A lone arginine stands among the acidic and hydrophobic side chains of one surface of a bacterial cupin domain protein. That surface is the target site for the nanobody variants ranked here. All structures and outcomes below are computed, so they describe how a model rates each interface and not what an experiment has measured.

Target sequence: MKNLYTPPRPEPIDEFIEVLAGSGRTRVERIISRGQASPEGFWYDQDEHEFVAVLQGAARLRLQAPDEEVVLGPGDHLTIHAHRRHRVEWTSPDEPTIWLAVFYADASD

Starting nanobody: ELQLVESGGGLVQAGGSLTVSCAASGFTLSTYNNGWSRQAPGKERELVAAISRKGYAYYADTVKGRFTISRDNAKNTLYLQMNSLKPEDTAMYYCAATRSPRFGISARNYEYWGQGTQVTVSG

Co-folded model of the target and the binder:
């Protein structure tokens, strides 16, 4: 039994990405940020859909088409569909932000 | 049987240039985020350059302006062009890849690693 709130040891100073589960085109990750954000000029444009939730901490996302700013605190979530451009504008530097992300694709048939 | 095999390392004088390459097999490199890390004796592994699946390049401050990461999709090969080399660049250089869509700028964010190629810069 593992706990999503238990940090890795030793606690990394960089953003931490851990694979929790996956099969086929599905991938489940825990991500822990502390102040990291997308680099200037960088936008995600993923082939996968992404369901993402913030379990702890705080984050702000920017999405395009339509232009949208989303502020996330504990318990907040959204689905970002494939190819919808987005970036992480900010994560709290004052506490860990724990993300749970599920990446998935449409059914092949 | 995902494999990453680095080559092109060697001895070079300070101020010189060197290109290291990484041949990928068992997967299509451009569907992964890719990177180059280095590890000098007694030091932690440091990600020096990364390239996203969509071609966005990141460089560590210690190499920005001197190193260039690139990917040749036809050859399924990742490159690191290193110019203006310094003795401090002496390290084992490792090719890295991850399937995660998250674009990581830390060596810890990468899942698959090659065996490394040694770069030695004499001053």

The nanobody meets the site with two loops, CDR2 and CDR3, and its residues are numbered sequentially along the chain. Each trial makes one or two substitutions in the template, meaning the best design so far.

What happens with R102W and F103L together? In CDR3, R102 forms a salt bridge with target E15 and lies against I17 and I31. Binder F103 rests on target F42 and makes a backbone hydrogen bond to Y44.

Prediction: The pair is expected to reduce affinity sharply, and no reliable binding pose emerges. Losing a charge and a phenyl ring could both matter, but their effects cannot be separated here.

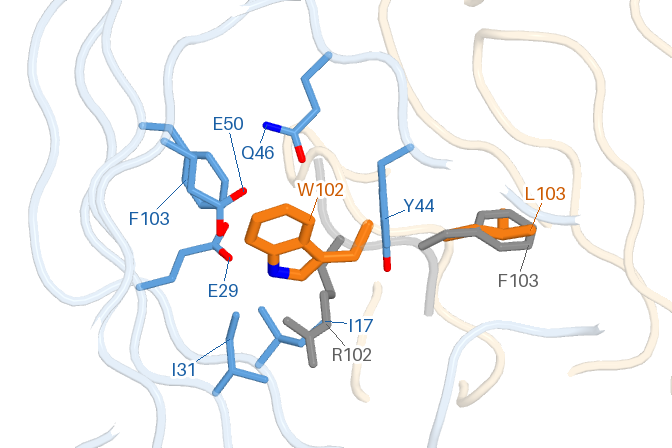
R102W and F103L overlaid on the template's pose near target I17, I31 and Y44, with old side chains gray, new ones orange and target residues blue. These views use one predicted model apiece and draw its polar contacts as dashes; the text follows the consensus of the predictions, so the two can differ.

How does F103W fare on its own? It enlarges the binder ring that sits against target F42.

Prediction: It is predicted to be severely damaging, leaving the nanobody's placement uncertain. Being aromatic is apparently not enough, and the larger indole may not fit beside target F42 and Y44.

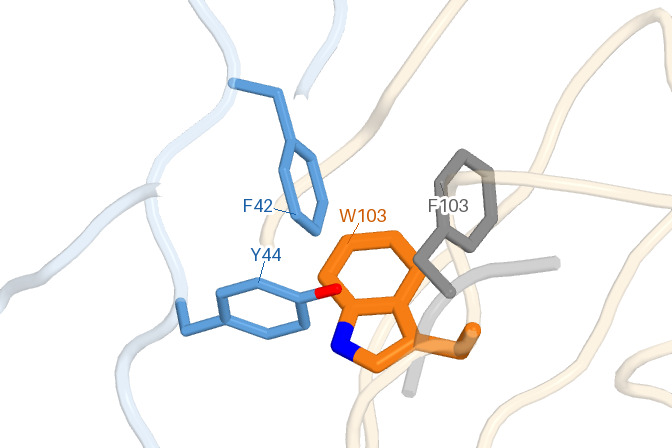
F103W beside target F42 and Y44.

What about F103D? The same ring on target F42 gives way to a short, acidic side chain.

Prediction: This too is expected to reduce affinity greatly, with no dependable pose. Aspartate offers little nonpolar surface and brings negative charge to an already acidic site, either of which may explain the result.

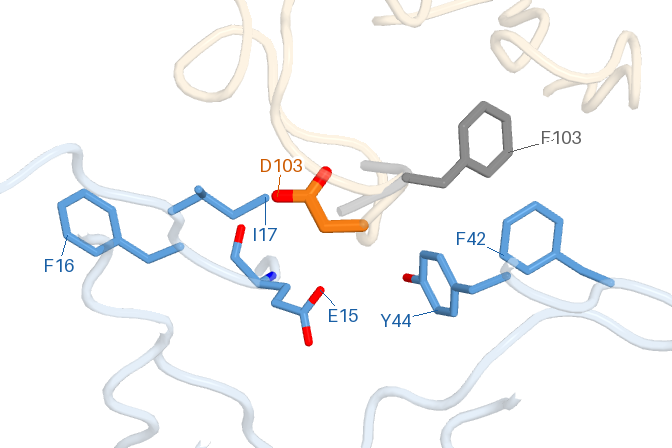
F103D overlaid on the template's pose, with target E15, F42 and Y44.

What does R108Y do? This CDR3 arginine touches target P12 and forms a salt bridge with D14.

Prediction: The substitution is predicted to be highly advantageous, and it enters the template. Y108 lies against target P12, D14 and F16. Nearby hydrogen bonds rearrange: binder S106 switches from target D14 to the E15 backbone, and binder N109 moves from that backbone to the E15 side chain. A broad ring against proline and phenylalanine probably offers more than the salt bridge, since charges on a surface are already well served by water.

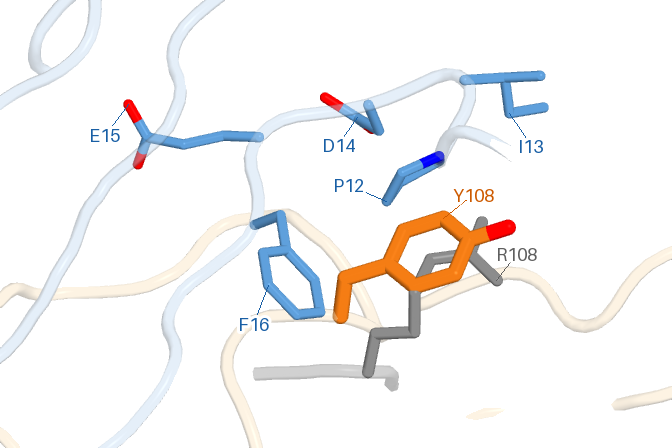
R108Y with target P12, D14 and F16.

How do Y58I and P101A work as a pair? Y58 in CDR2 contacts target P39, while P101 in CDR3 nestles against Q46, E48 and the target's own F103.

Prediction: Together they are predicted to be very damaging. I58 still reaches target P39, but A101 keeps only target F103. Binder S106 and N109 lose their hydrogen bonds to target E15, and binder E111 loses its salt bridge to R27, the site's lone arginine. Removing the rigid proline may loosen CDR3, although neither substitution is tested alone.

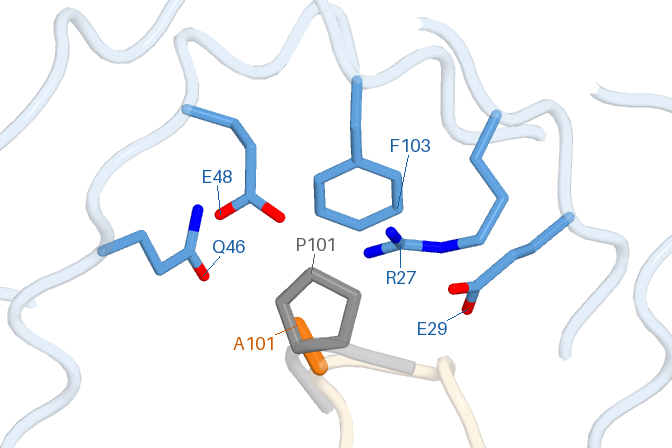
P101A near target Q46, E48 and F103.

What follows from E111W? It replaces the CDR3 glutamate that pairs with target R27.

Prediction: Tryptophan is expected to reduce affinity steeply, and the complex cannot be modelled with confidence. A likely cause is that the bulky, neutral ring deprives the target's arginine of its partner charge.

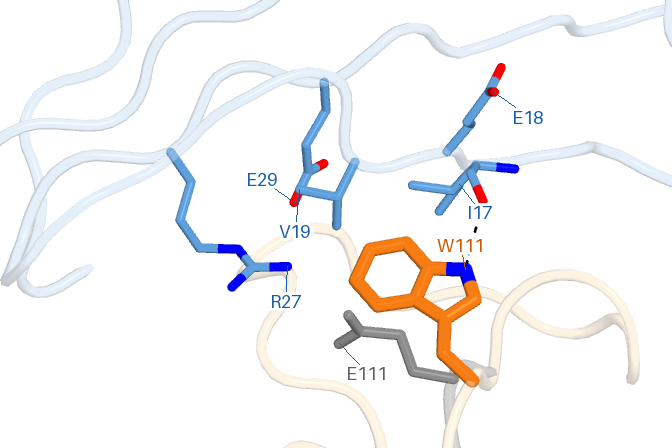
E111W with target V19, R27 and E29.

How does R102Y compare with the template? The arginine now bridges to target E15, hydrogen-bonds to S33 and lies along I17 and I31.

Prediction: The change is predicted to be strongly damaging. Y102 keeps both isoleucine contacts, adds target Y44 and hydrogen-bonds to E15, but the salt bridge and the S33 bond are gone. Binder N109 also loses its bond to target E15. The position seems to need positive charge as well as packing.

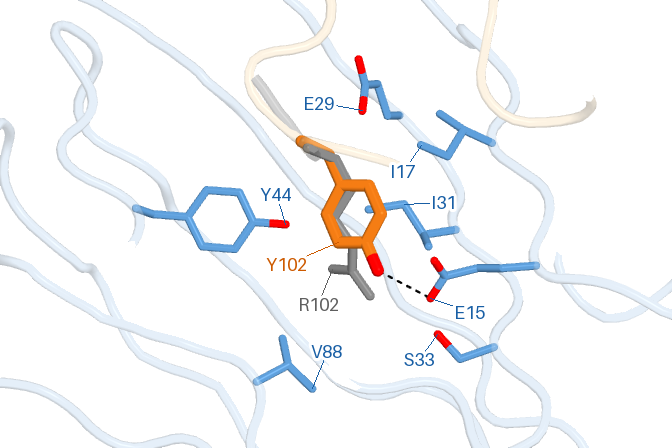
R102Y among target E15, I17, I31, S33 and Y44.

What is the effect of Y56I? This CDR2 tyrosine leans on target P39 and F42 and hydrogen-bonds to the backbone of E40.

Prediction: Isoleucine is expected to reduce affinity substantially, and it yields no trustworthy pose. A short, branched side chain probably cannot cover this target loop as a flat ring does.

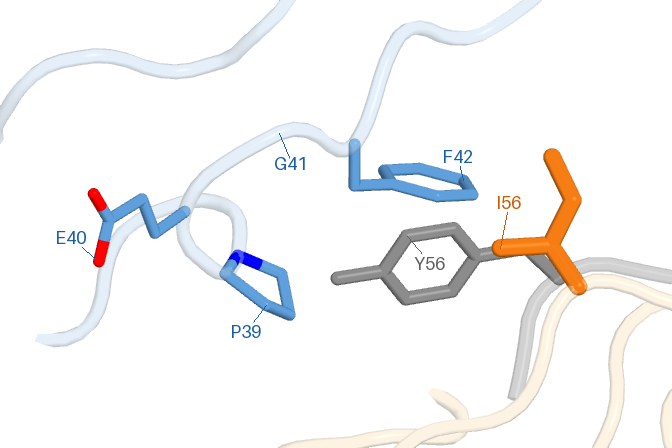
Y56I overlaid on the template's pose, beside target P39, E40, G41 and F42.

Where does P101T lead? The proline it replaces touches target Q46, E48 and F103.

Prediction: Threonine is predicted to be highly damaging, with no clear binding arrangement. Proline restricts the backbone while supplying a compact nonpolar surface, and threonine may fill neither role.

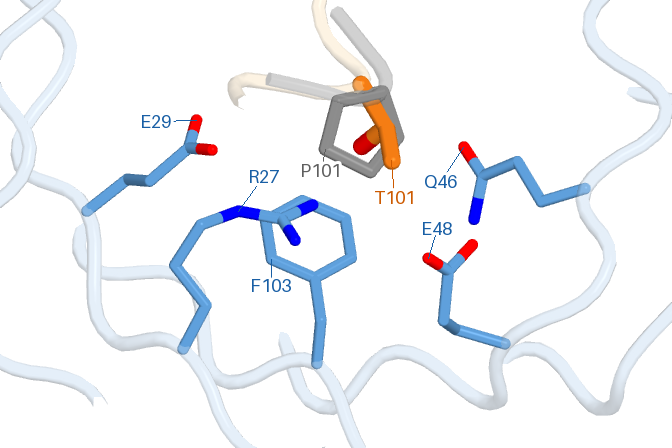
P101T near target Q46, E48 and F103.

What if K54H is combined with F103M? K54 in CDR2 forms a salt bridge with target D47, and binder F103 now contacts the target's F42 and Y44.

Prediction: The combination is expected to reduce affinity by a wide margin, and its pose is unresolved. Histidine is mostly uncharged at neutral pH and methionine lacks a ring, so either could be responsible.

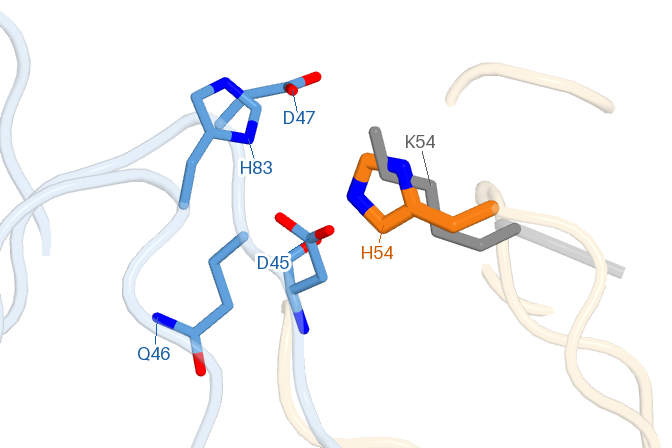
K54H with target D45, Q46 and D47.

How does Y56F turn out? It removes the hydroxyl from the binder tyrosine that touches target P39 and F42 and bonds to the E40 backbone.

Prediction: Phenylalanine is expected to enhance affinity, and it is carried forward. F56 settles against target G41 and F42 without the hydrogen bond. Taken with Y56I, this suggests that the ring is what counts, while the hydroxyl may not repay the cost of shedding water.

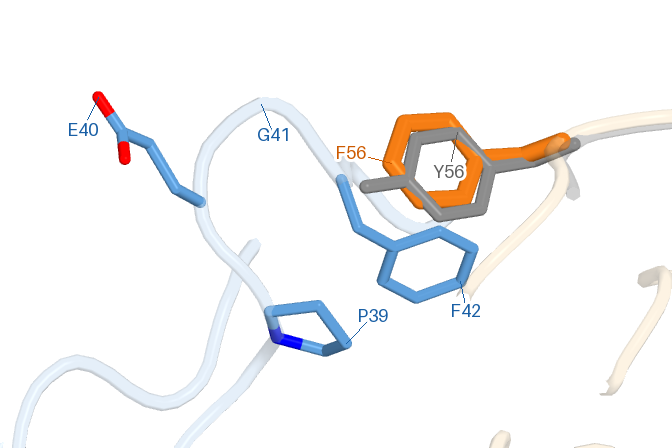
Y56F beside target P39, E40, G41 and F42.

What comes of I105F? This CDR3 isoleucine contacts target P39.

Prediction: The larger side chain is predicted to be damaging. F105 reaches both S38 and P39 of the target, but binder F103 loses its contact with P39. Binder S106 stops packing against target E15, and binder N109 loses its hydrogen bond there. The ring may make room for itself by displacing its neighbors.

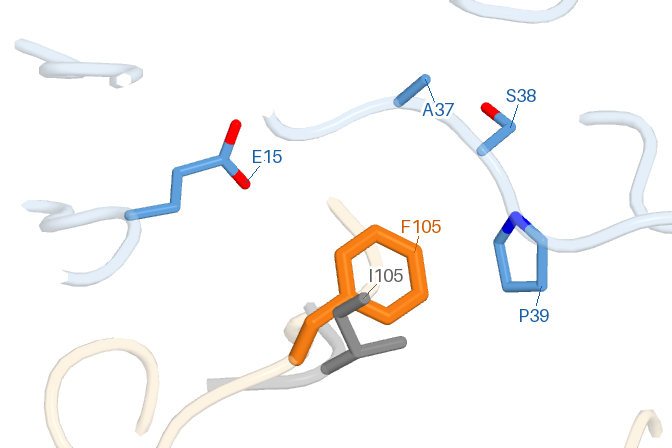
I105F near target E15, S38 and P39.

And R102T? In this template the arginine pairs with target E15, bonds to S33 and touches I17, I31 and W99.

Prediction: Threonine is expected to reduce affinity drastically, and no convincing pose is found. Like tyrosine and tryptophan, it lacks the positive charge, which supports the idea that pairing with target E15 matters.

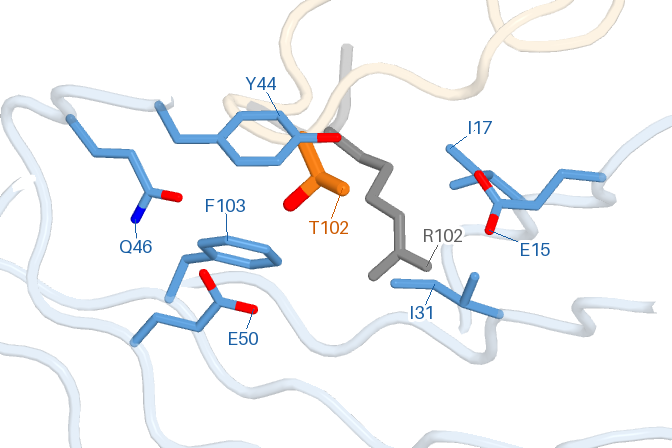
R102T with target E15, I17 and I31.

What does K54R change? The binder lysine forms a salt bridge with target D47.

Prediction: Arginine is predicted to be tolerated, ranking about level with the template, which keeps its lysine. R54 lies against target D45 and forms its salt bridge there instead. Either aspartate seems an adequate partner for a positive charge.

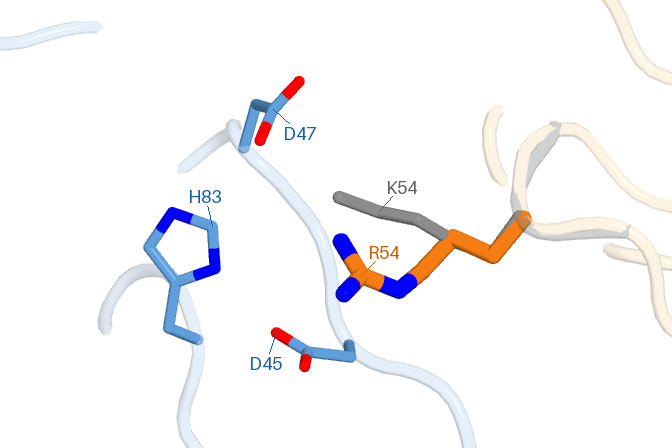
K54R with target D45, D47 and H83.

How do G104S and S106A perform together? In CDR3, G104 has no consistent target contact, while S106 touches target D14 and E15 and bonds to the E15 backbone.

Prediction: The pair is predicted to be advantageous, and both join the template. S104 only grazes target I17, and A106 rests on D14. Elsewhere, binder K54 gains contact with target D45, F56 with target P39, and R99 with the target's G24 backbone. Binder Y58 and F103 leave target P39, and R102 loses its bond to target S33. These mixed shifts do not clearly explain the gain, and neither substitution can take the credit alone.

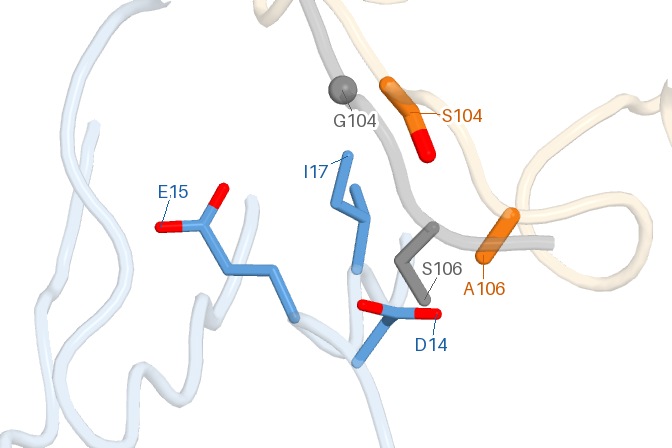
G104S and S106A near target D14, E15 and I17.

What happens with P101F? The binder proline currently sits against target Q46 and F103.

Prediction: Phenylalanine is expected to reduce affinity. F101 contacts target R27, E48 and F103 and makes a backbone hydrogen bond to E29. However, binder K54, F56 and R99 lose the contacts they have just gained, with R99 bonding to target R27 instead. As with the other replacements here, the loop may miss the shape that proline imposes.

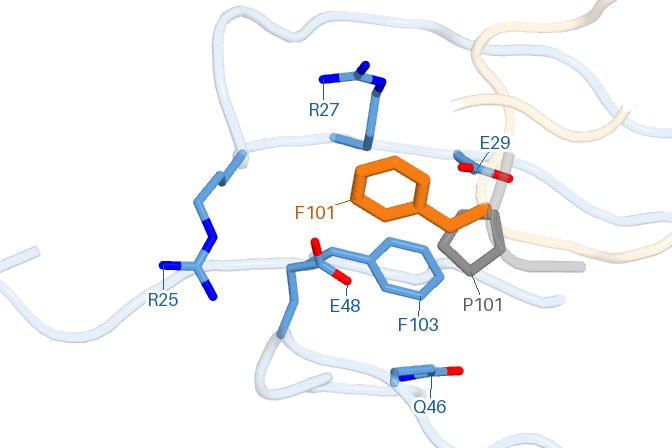
P101F among target R27, E29, Q46, E48 and F103.

How does I105V fare? It trims one carbon from the binder isoleucine, which now lies against target D14.

Prediction: Valine is predicted to be tolerated, with essentially no change, so the template stays as it is. V105 only brushes target D14, suggesting that this contact contributes little.

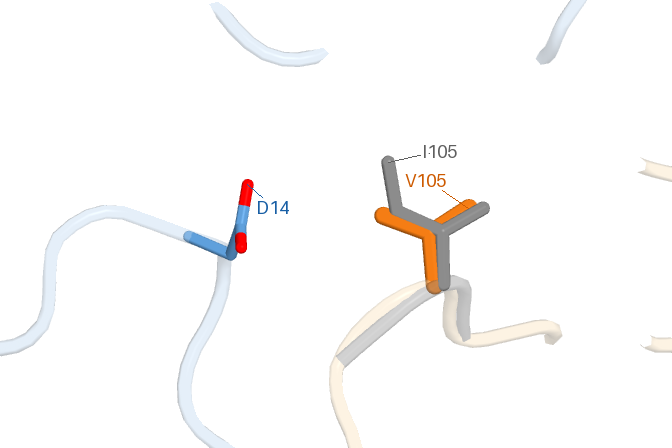
I105V beside target D14.

The best design overall carries Y56F, G104S, S106A and R108Y, which together are expected to enhance affinity greatly over the start.

Final nanobody: ELQLVESGGGLVQAGGSLTVSCAASGFTLSTYNNGWSRQAPGKERELVAAISRKGFAYYADTVKGRFTISRDNAKNTLYLQMNSLKPEDTAMYYCAATRSPRFSIAAYNYEYWGQGTQVTVSG

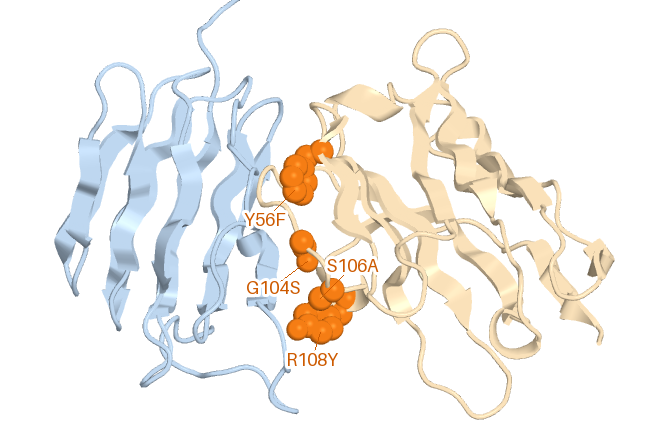
The whole final complex, with the target pale blue, the binder pale orange and the side chains that differ from the start as orange spheres.

The predictions favor a binder that lays aromatic rings on this target's nonpolar patches. That means phenylalanine at binder positions 56 and 103, both against target F42, and tyrosine at 108 across target P12, D14 and F16. They also favor matched charges: arginine at 102 for target E15 and the neighboring isoleucines, and glutamate at 111 for target R27. At binder position 54, either lysine or arginine suits the target's D45 and D47.

Within CDR3, the preferred arrangement has proline at 101, isoleucine or valine at 105, and serine at 104 together with alanine at 106. The predictions argue against removing the charge at 102 or 111, trading the ring at 56 for a branched side chain, replacing the proline, or putting a larger or acidic residue at 103. Extra bulk at 101 or 105 is also disfavored, since the contacts it adds come with losses elsewhere in the interface.